The target was the bacterial Fe-S metabolism associated protein SufE.

Target sequence: MSSNTHSRPEKLDKIVQKFKRRDNPKQKYEQLLWYAQKLEPMPETEKTPENKVSGCVSQVYITSTLDQGKIFYQGDSDAQLVKGLVAFLIAGLNGLTPQEIITLTPDFIEETGLQVSLTPSRANGFINIFKKMQQQAIFLSH

Starting minibinder: GDGDDDEDDEQEELELFEGRMRVRRRKIIQVALKKGDERVMRRELRRLARSSKMSPKERRIFRRLARRFLREFRRLMARRAAQ

Nothing here rests on a binding experiment: every structure and outcome was computed.

Step 1 combined three binder mutations, E13Q, R20G and R68K. Glu13 had packed against the target's Trp34 and formed a salt bridge with its Lys38, Arg20 had rested on Glu40, and Arg68 had paired with Asp67 and touched Gln68. By the score, the variant was far inferior to the starting design, which remained the baseline. Gln13 only packed against Lys38, Gly20 had no stable partner, and Lys68 kept the salt bridge. Glycine may have loosened the binder's first helix, though no single mutation could be blamed.

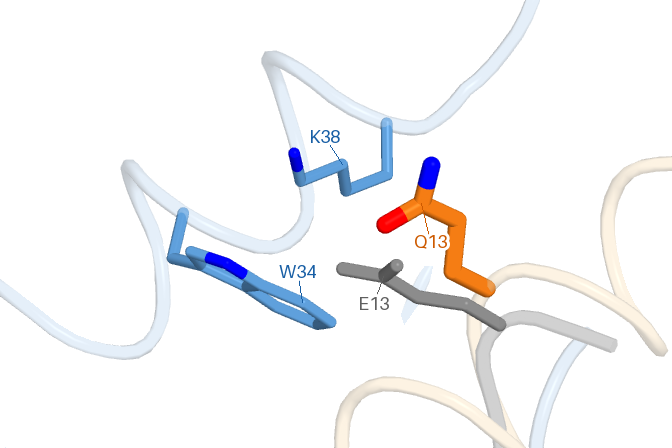
E13Q beside the target's Trp34 and Lys38, with the old side chain in gray, the new one in orange and target residues in blue. Each close-up shows one of several predicted models, with close polar atoms joined by dashes; the discussion ignores those that don't recur across predictions.

Step 2 tried E12V, E15D and R22F, all in the first helix. Glu12 had bridged to the target's Lys18, hydrogen-bonded to Tyr35 and touched Ile15, while Glu15 lay against Lys11. The binder's Arg22 had a salt bridge to Asp67, a hydrogen bond to Gln68 and packing with Phe72. This set proved far inferior and could not be placed reliably on the target. Valine and phenylalanine cannot form salt bridges, so two separate anchors probably failed together.

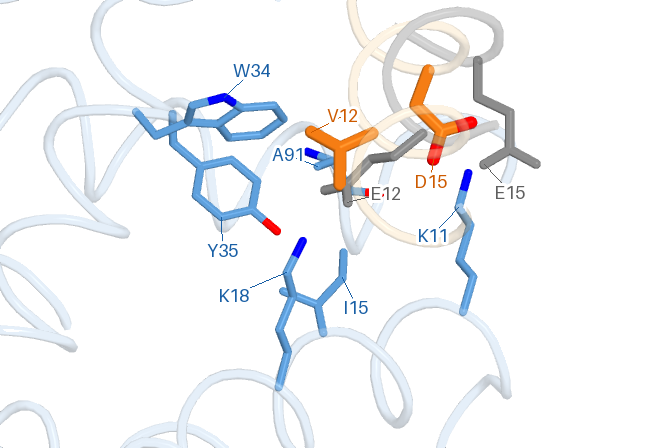
E12V and E15D near the target's Lys11, Lys18 and Tyr35.

In step 3, G19V added a side chain where the binder's Gly19 had only grazed the target's Phe72 and Asn94. The score put it far below the baseline. The binder adopted a different pose, with Val19 against the target's Glu30, Leu33 and Trp34. The original arrangement likely had no room for a branched side chain here.

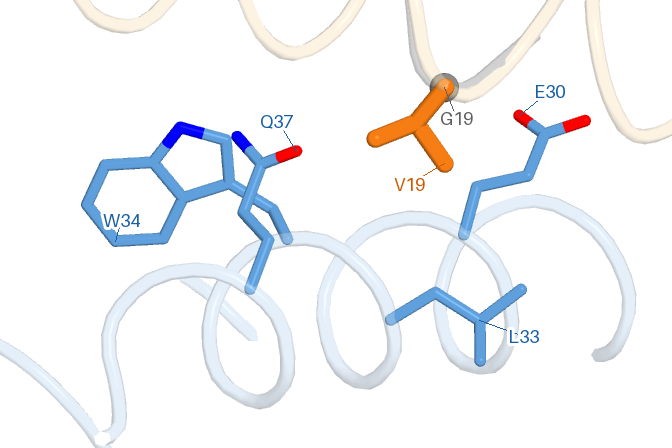
G19V with the target's Glu30, Leu33 and Trp34, the old binder laid onto the new pose.

Step 4 brought D9Q, E13F and R22Y. Asp9 had paired with the target's Lys18 and touched Trp34, Glu13 had paired with Lys38, and Arg22 with Asp67. The result was far inferior by the score. No dependable pose emerged, perhaps because three salt bridges were removed at once while two bulky rings were added.

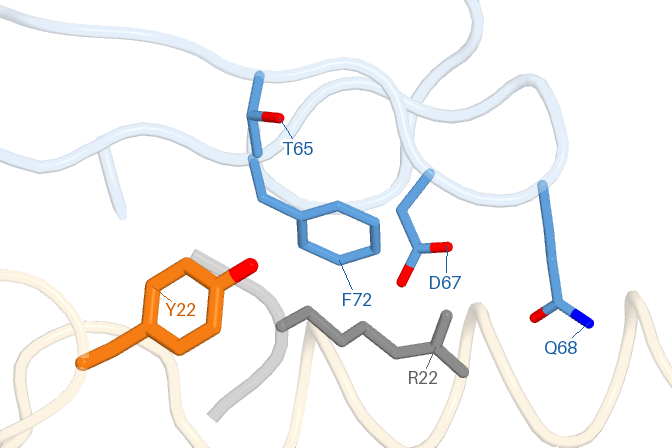
R22Y laid onto the earlier pose, near the target's Asp67, Gln68 and Phe72.

Step 5 was R68L alone, in the third helix, where the arginine had contacted the target's Asp67 and Gln68. It scored as far inferior. Leu68 found no lasting contact, and the binder's Arg22 lost its hydrogen bond to Gln68. A purely hydrophobic side chain seemed a poor match for this polar patch.

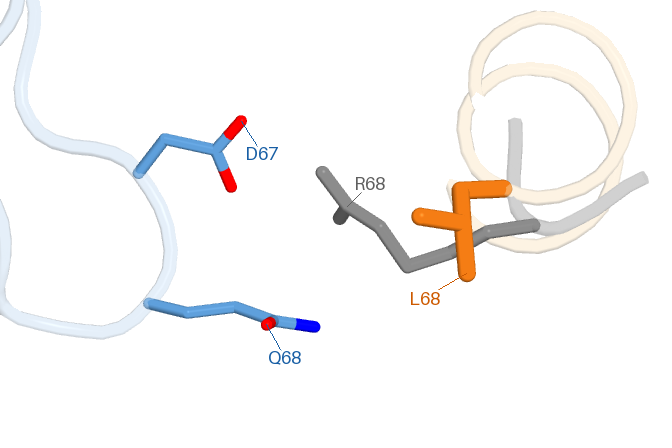
R68L opposite the target's Asp67 and Gln68.

Step 6 made D9H, R22K and R68N. Asp9 had met the target's Lys18 and Trp34, and both arginines had engaged Asp67 and Gln68. The score ranked this variant inferior to the baseline. His9 hydrogen-bonded to Trp34 but gave up the salt bridge, Lys22 kept Asp67 and Phe72 but not Gln68, and Asn68 had no regular partner. New contacts from the binder's Arg25 and Arg26 apparently did not offset the thinner network around Gln68.

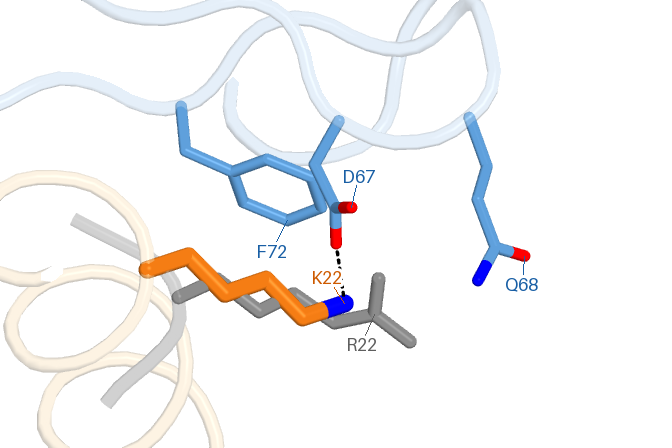
R22K with the target's Asp67, Gln68 and Phe72.

L16E, R20Y and R22N came in step 7. Leu16 had packed against the target's Ile90 and Ala91, Arg20 against Glu40, and Arg22 against Phe72 while bonding to Asp67 and Gln68. Far inferior by the score, the variant had no trustworthy placement. Pressing a charge onto a hydrophobic patch is costly, which made Glu16 one suspect, and the loss of Arg22 was another.

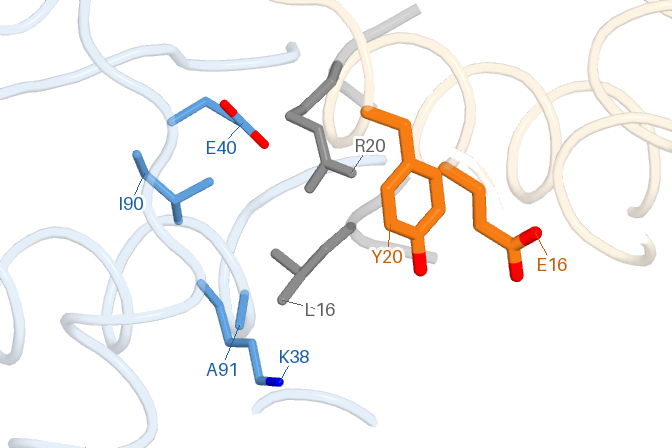
L16E and R20Y laid onto the earlier pose, near the target's Glu40, Ile90 and Ala91.

Step 8 changed only the binder's Arg22, the partner of the target's Asp67, Gln68 and Phe72, with R22L. The score judged it inferior. Leu22 still packed against Asp67 and Phe72, but the salt bridge and hydrogen bond were gone, and the binder's Arg68 stopped touching Gln68. This suggested that arginine's charged tip mattered in addition to its hydrocarbon stem.

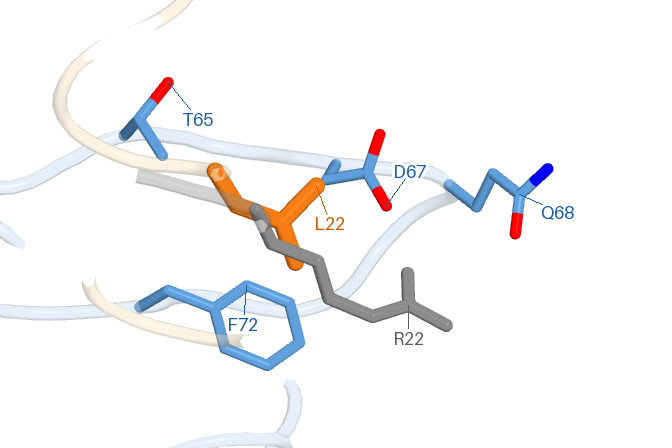
R22L beside the target's Asp67, Gln68 and Phe72.

Step 9 joined D8S, E12I and G19K. Asp8 had brushed the target's Lys14 and Lys18, Glu12 had bonded to Lys18 and Tyr35, and Gly19 had sat near Phe72 and Asn94. The trio came out far inferior, with its position on the target unresolved. Losing the acid at position 12 and crowding position 19 were both plausible causes.

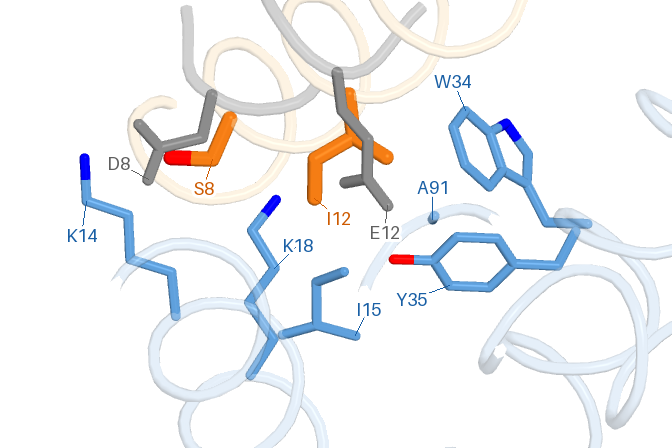
E12I and D8S near the target's Lys14, Lys18 and Tyr35.

Step 10 introduced R22P, V23Q and R26E. Arg22 had held the target's Asp67 and Gln68, Val23 had packed on the strand carrying Phe72, Tyr73 and Gln74, and Arg26 had just reached Thr65. By the score this was far inferior, and the starting design stayed the baseline. The prediction found no convincing pose. Proline may have disrupted the helix just where Gln23 also took away a hydrophobic contact.

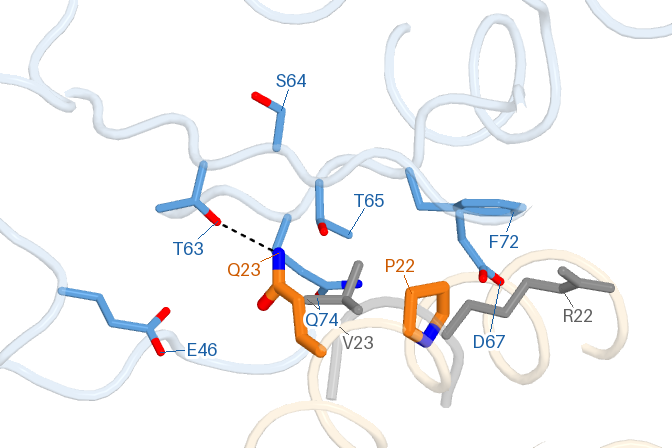
V23Q and R22P near the target's Asp67, Phe72 and Gln74.

In step 11, E12D shortened the acid that had contacted the target's Ile15, Lys18 and Tyr35. It was superior by the score and became the baseline. Asp12 kept those contacts and added Ala91. Elsewhere, the binder's Asp9 hydrogen-bonded to Gln31, the backbone of Glu15 bonded to Asn94, and Leu16 reached Ala87, although Glu13 left Trp34. The shorter side chain probably let the helix settle closer without sacrificing its salt bridge.

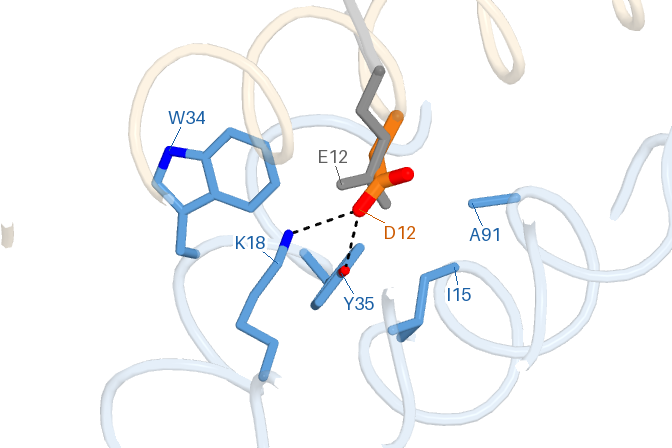
E12D among the target's Ile15, Lys18, Tyr35 and Ala91.

Step 12 applied E13A, R20A and, in a binder loop, S52R. Glu13 had paired with the target's Lys38, Arg20 had lain against Glu40 and Gln74, and Ser52 had hardly reached Glu40. The score rated the variant superior, so all three were carried forward. Ala13 packed against Trp34 and Lys38, Ala20 stayed on Glu40, and Arg52 formed a salt bridge with Glu40. Small, helix-friendly alanines may have allowed a snug fit while the loop supplied charge, but their shares could not be separated.

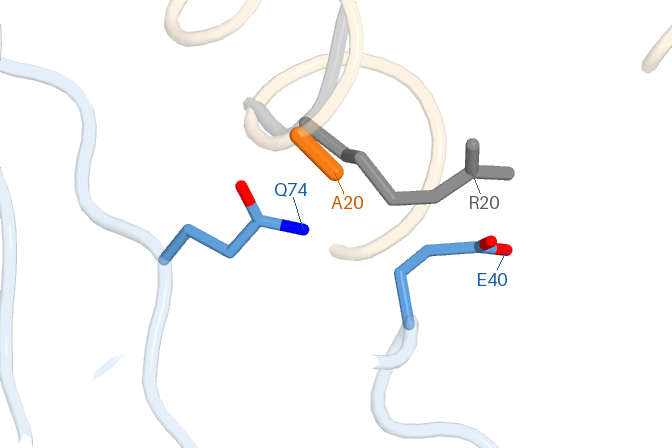
R20A next to the target's Glu40 and Gln74.

Step 13 tested D9M, L16M and R26Q. Asp9 had contacted the target's Lys18, Gln31 and Trp34, Leu16 had packed against Lys38, Ala87, Ile90 and Ala91, and Arg26 had skimmed Ser64 and Thr65. This combination was superior by the score and took over as the baseline. Met9 traded polar bonds for packing on Gln31, Trp34 and Tyr35, Met16 added Tyr35 to the leucine's contacts, and Gln26 hydrogen-bonded to Thr65. Flexible methionines likely covered the aromatic surface better, though the gain belonged to the set.

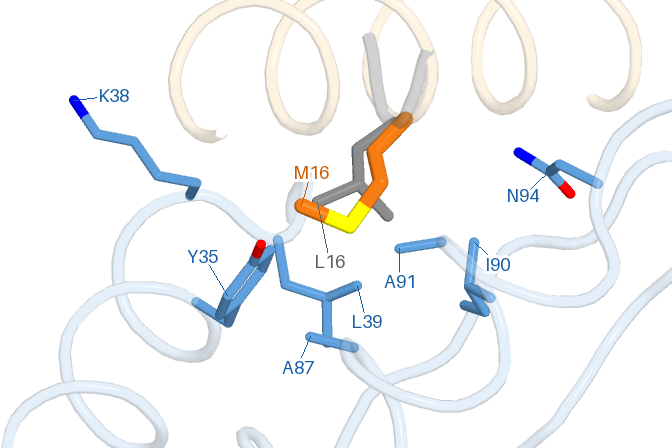
L16M among the target's Tyr35, Lys38, Ala87, Ile90 and Ala91.

Step 14 comprised D8E, M77L and R79A. Asp8 had packed against the target's Lys18, while Met77 and Arg79, in the third helix, had no consistent partners. The score was essentially unchanged, and the baseline stood. Glu8 gained a salt bridge to Lys18, and the other two positions remained out of contact. With the binder's Asp12 already paired to that lysine, a second acid may have had little to add.

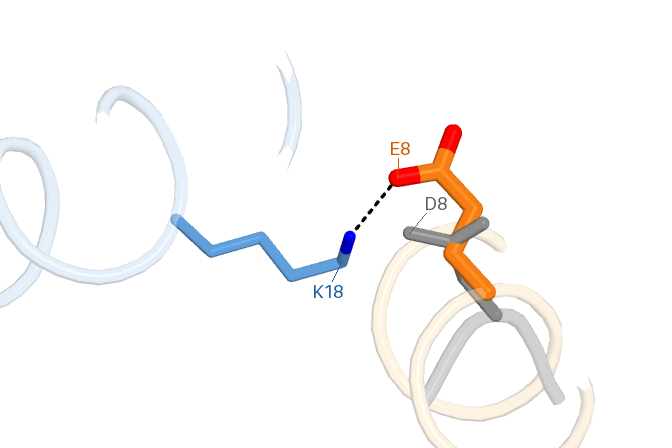
D8E beside the target's Lys18.

In step 15, R68E reversed the charge of a binder residue that had paired with the target's Asp67. The variant was about level by the score and was not adopted. Glu68 sat near the like-charged Asp67 but hydrogen-bonded to Gln68, while the binder's Arg22 lost its own bond to Gln68. This salt bridge thus looked dispensable. Keeping a polar contact might explain the contrast with leucine, although that mutation was made on a different baseline.

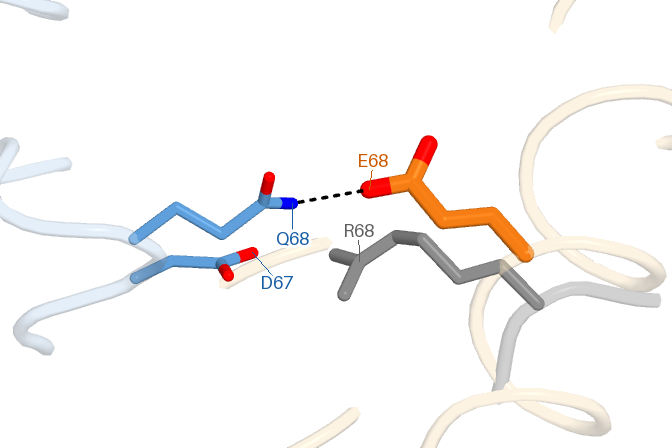
R68E facing the target's Asp67 and Gln68.

Step 16 was D2G, near the binder's N-terminus, where Asp2 had made no persistent contact. The score hardly moved, and the baseline was retained. Gly2 also had no partner, as expected for a position outside the interface.

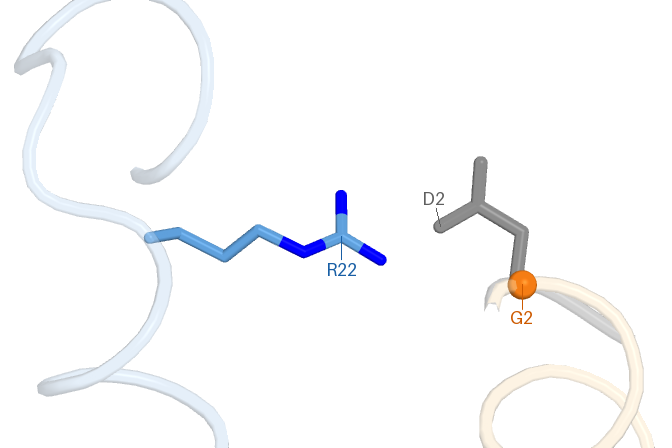
D2G with the target's Arg22.

Step 17 grouped E10V, M16I and R22K. Glu10 had lightly touched the target's Trp34 and Lys38, Met16 had packed between Tyr35 and Ile90 and their neighbors, and Arg22 had engaged Asp67, Gln68 and Phe72. The outcome was far inferior by the score, with no reliable pose. Lys22 had still allowed a pose in step 6, so the two β-branched residues, which suit helices less well, may have contributed.

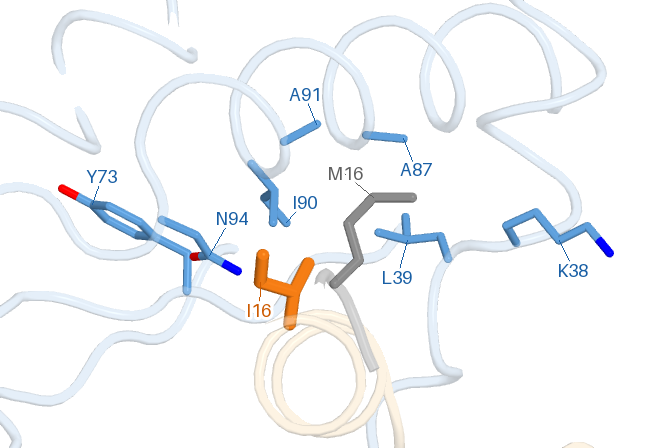
M16I laid onto the earlier pose, near the target's Lys38, Ala87, Ile90 and Ala91.

K27R, in step 18, replaced a binder lysine that had paired with the target's Glu46. The score showed no real difference, and the lysine stayed. Arg27 made the same salt bridge, suggesting that either positive side chain would serve.

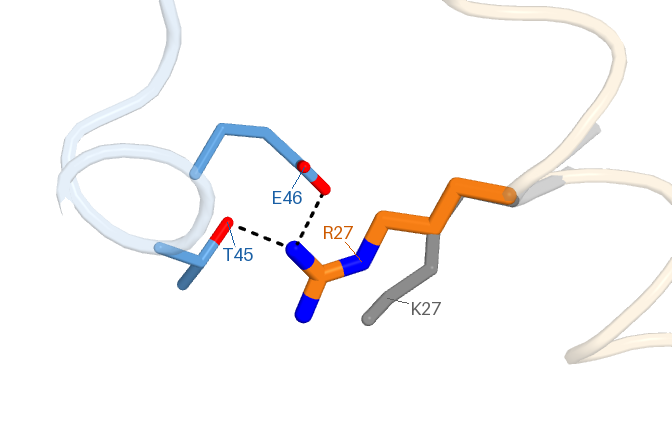
K27R near the target's Thr45 and Glu46.

Step 19 made D12A, F17Y and R22W. Asp12 had bonded to the target's Lys18 and Tyr35, Phe17 had packed against Glu40, and Arg22 had bonded to Asp67 and Gln68. The score found the variant far inferior. It could not be docked with any certainty, probably because, as in step 2, both polar anchors were removed.

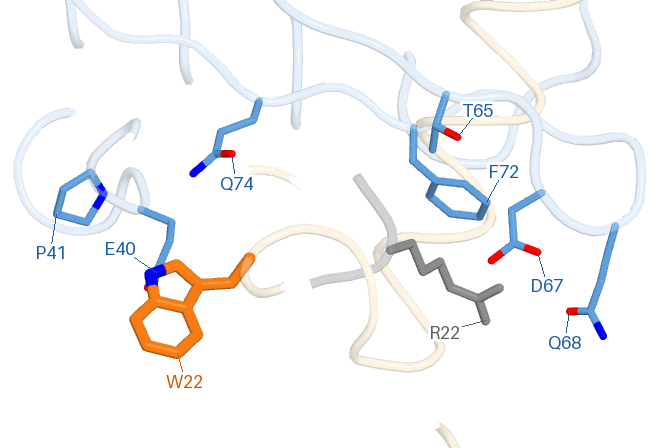
R22W laid onto the earlier pose, near the target's Asp67, Gln68 and Phe72.

The best design was the one from step 13, carrying D9M, E12D, E13A, L16M, R20A, R26Q and S52R. It was far superior to the start by the score, with a confidently predicted interface.

Final sequence: GDGDDDEDMEQDALEMFEGAMRVRRQKIIQVALKKGDERVMRRELRRLARSRKMSPKERRIFRRLARRFLREFRRLMARRAAQ

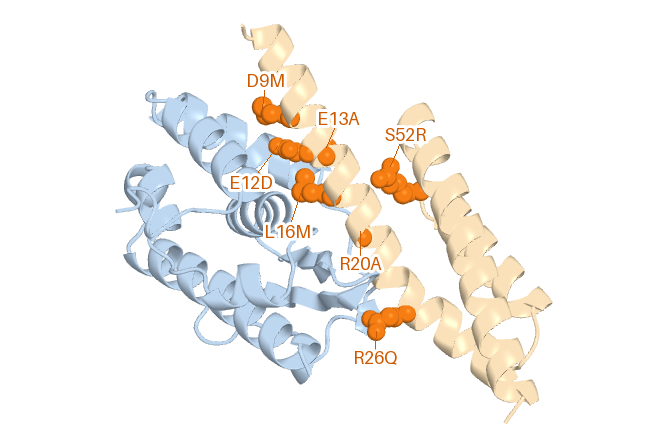
The final complex, with the target in pale blue, the binder in pale orange and side chains that differ from the start as orange spheres.

The predictions favored a binder whose first helix carried most of the interface between two polar anchors. One was a short acid at position 12, bonded to the target's Lys18 and Tyr35. The other was arginine at 22, engaging Asp67, Gln68 and Phe72, with the binder's Val23 and Arg25 in support. Methionines at 9 and 16 covered the surface from Trp34 and Tyr35 to Ile90 and Ala91, and small residues at 13, 19 and 20 appeared to let the helix lie close. At the edges, the favored design had glutamine at 26 for Thr65, a positive residue at 27 for Glu46, arginine at 52 for Glu40 and a charged side chain at 68. Of the adopted mutations, only E12D was tested alone.

The predictions disfavored leucine at 22 or 68 and valine at 19. With less certainty, since these came in combinations, they also argued against any other replacement of Arg22, a nonpolar residue at 12, and a charged or β-branched one at 16.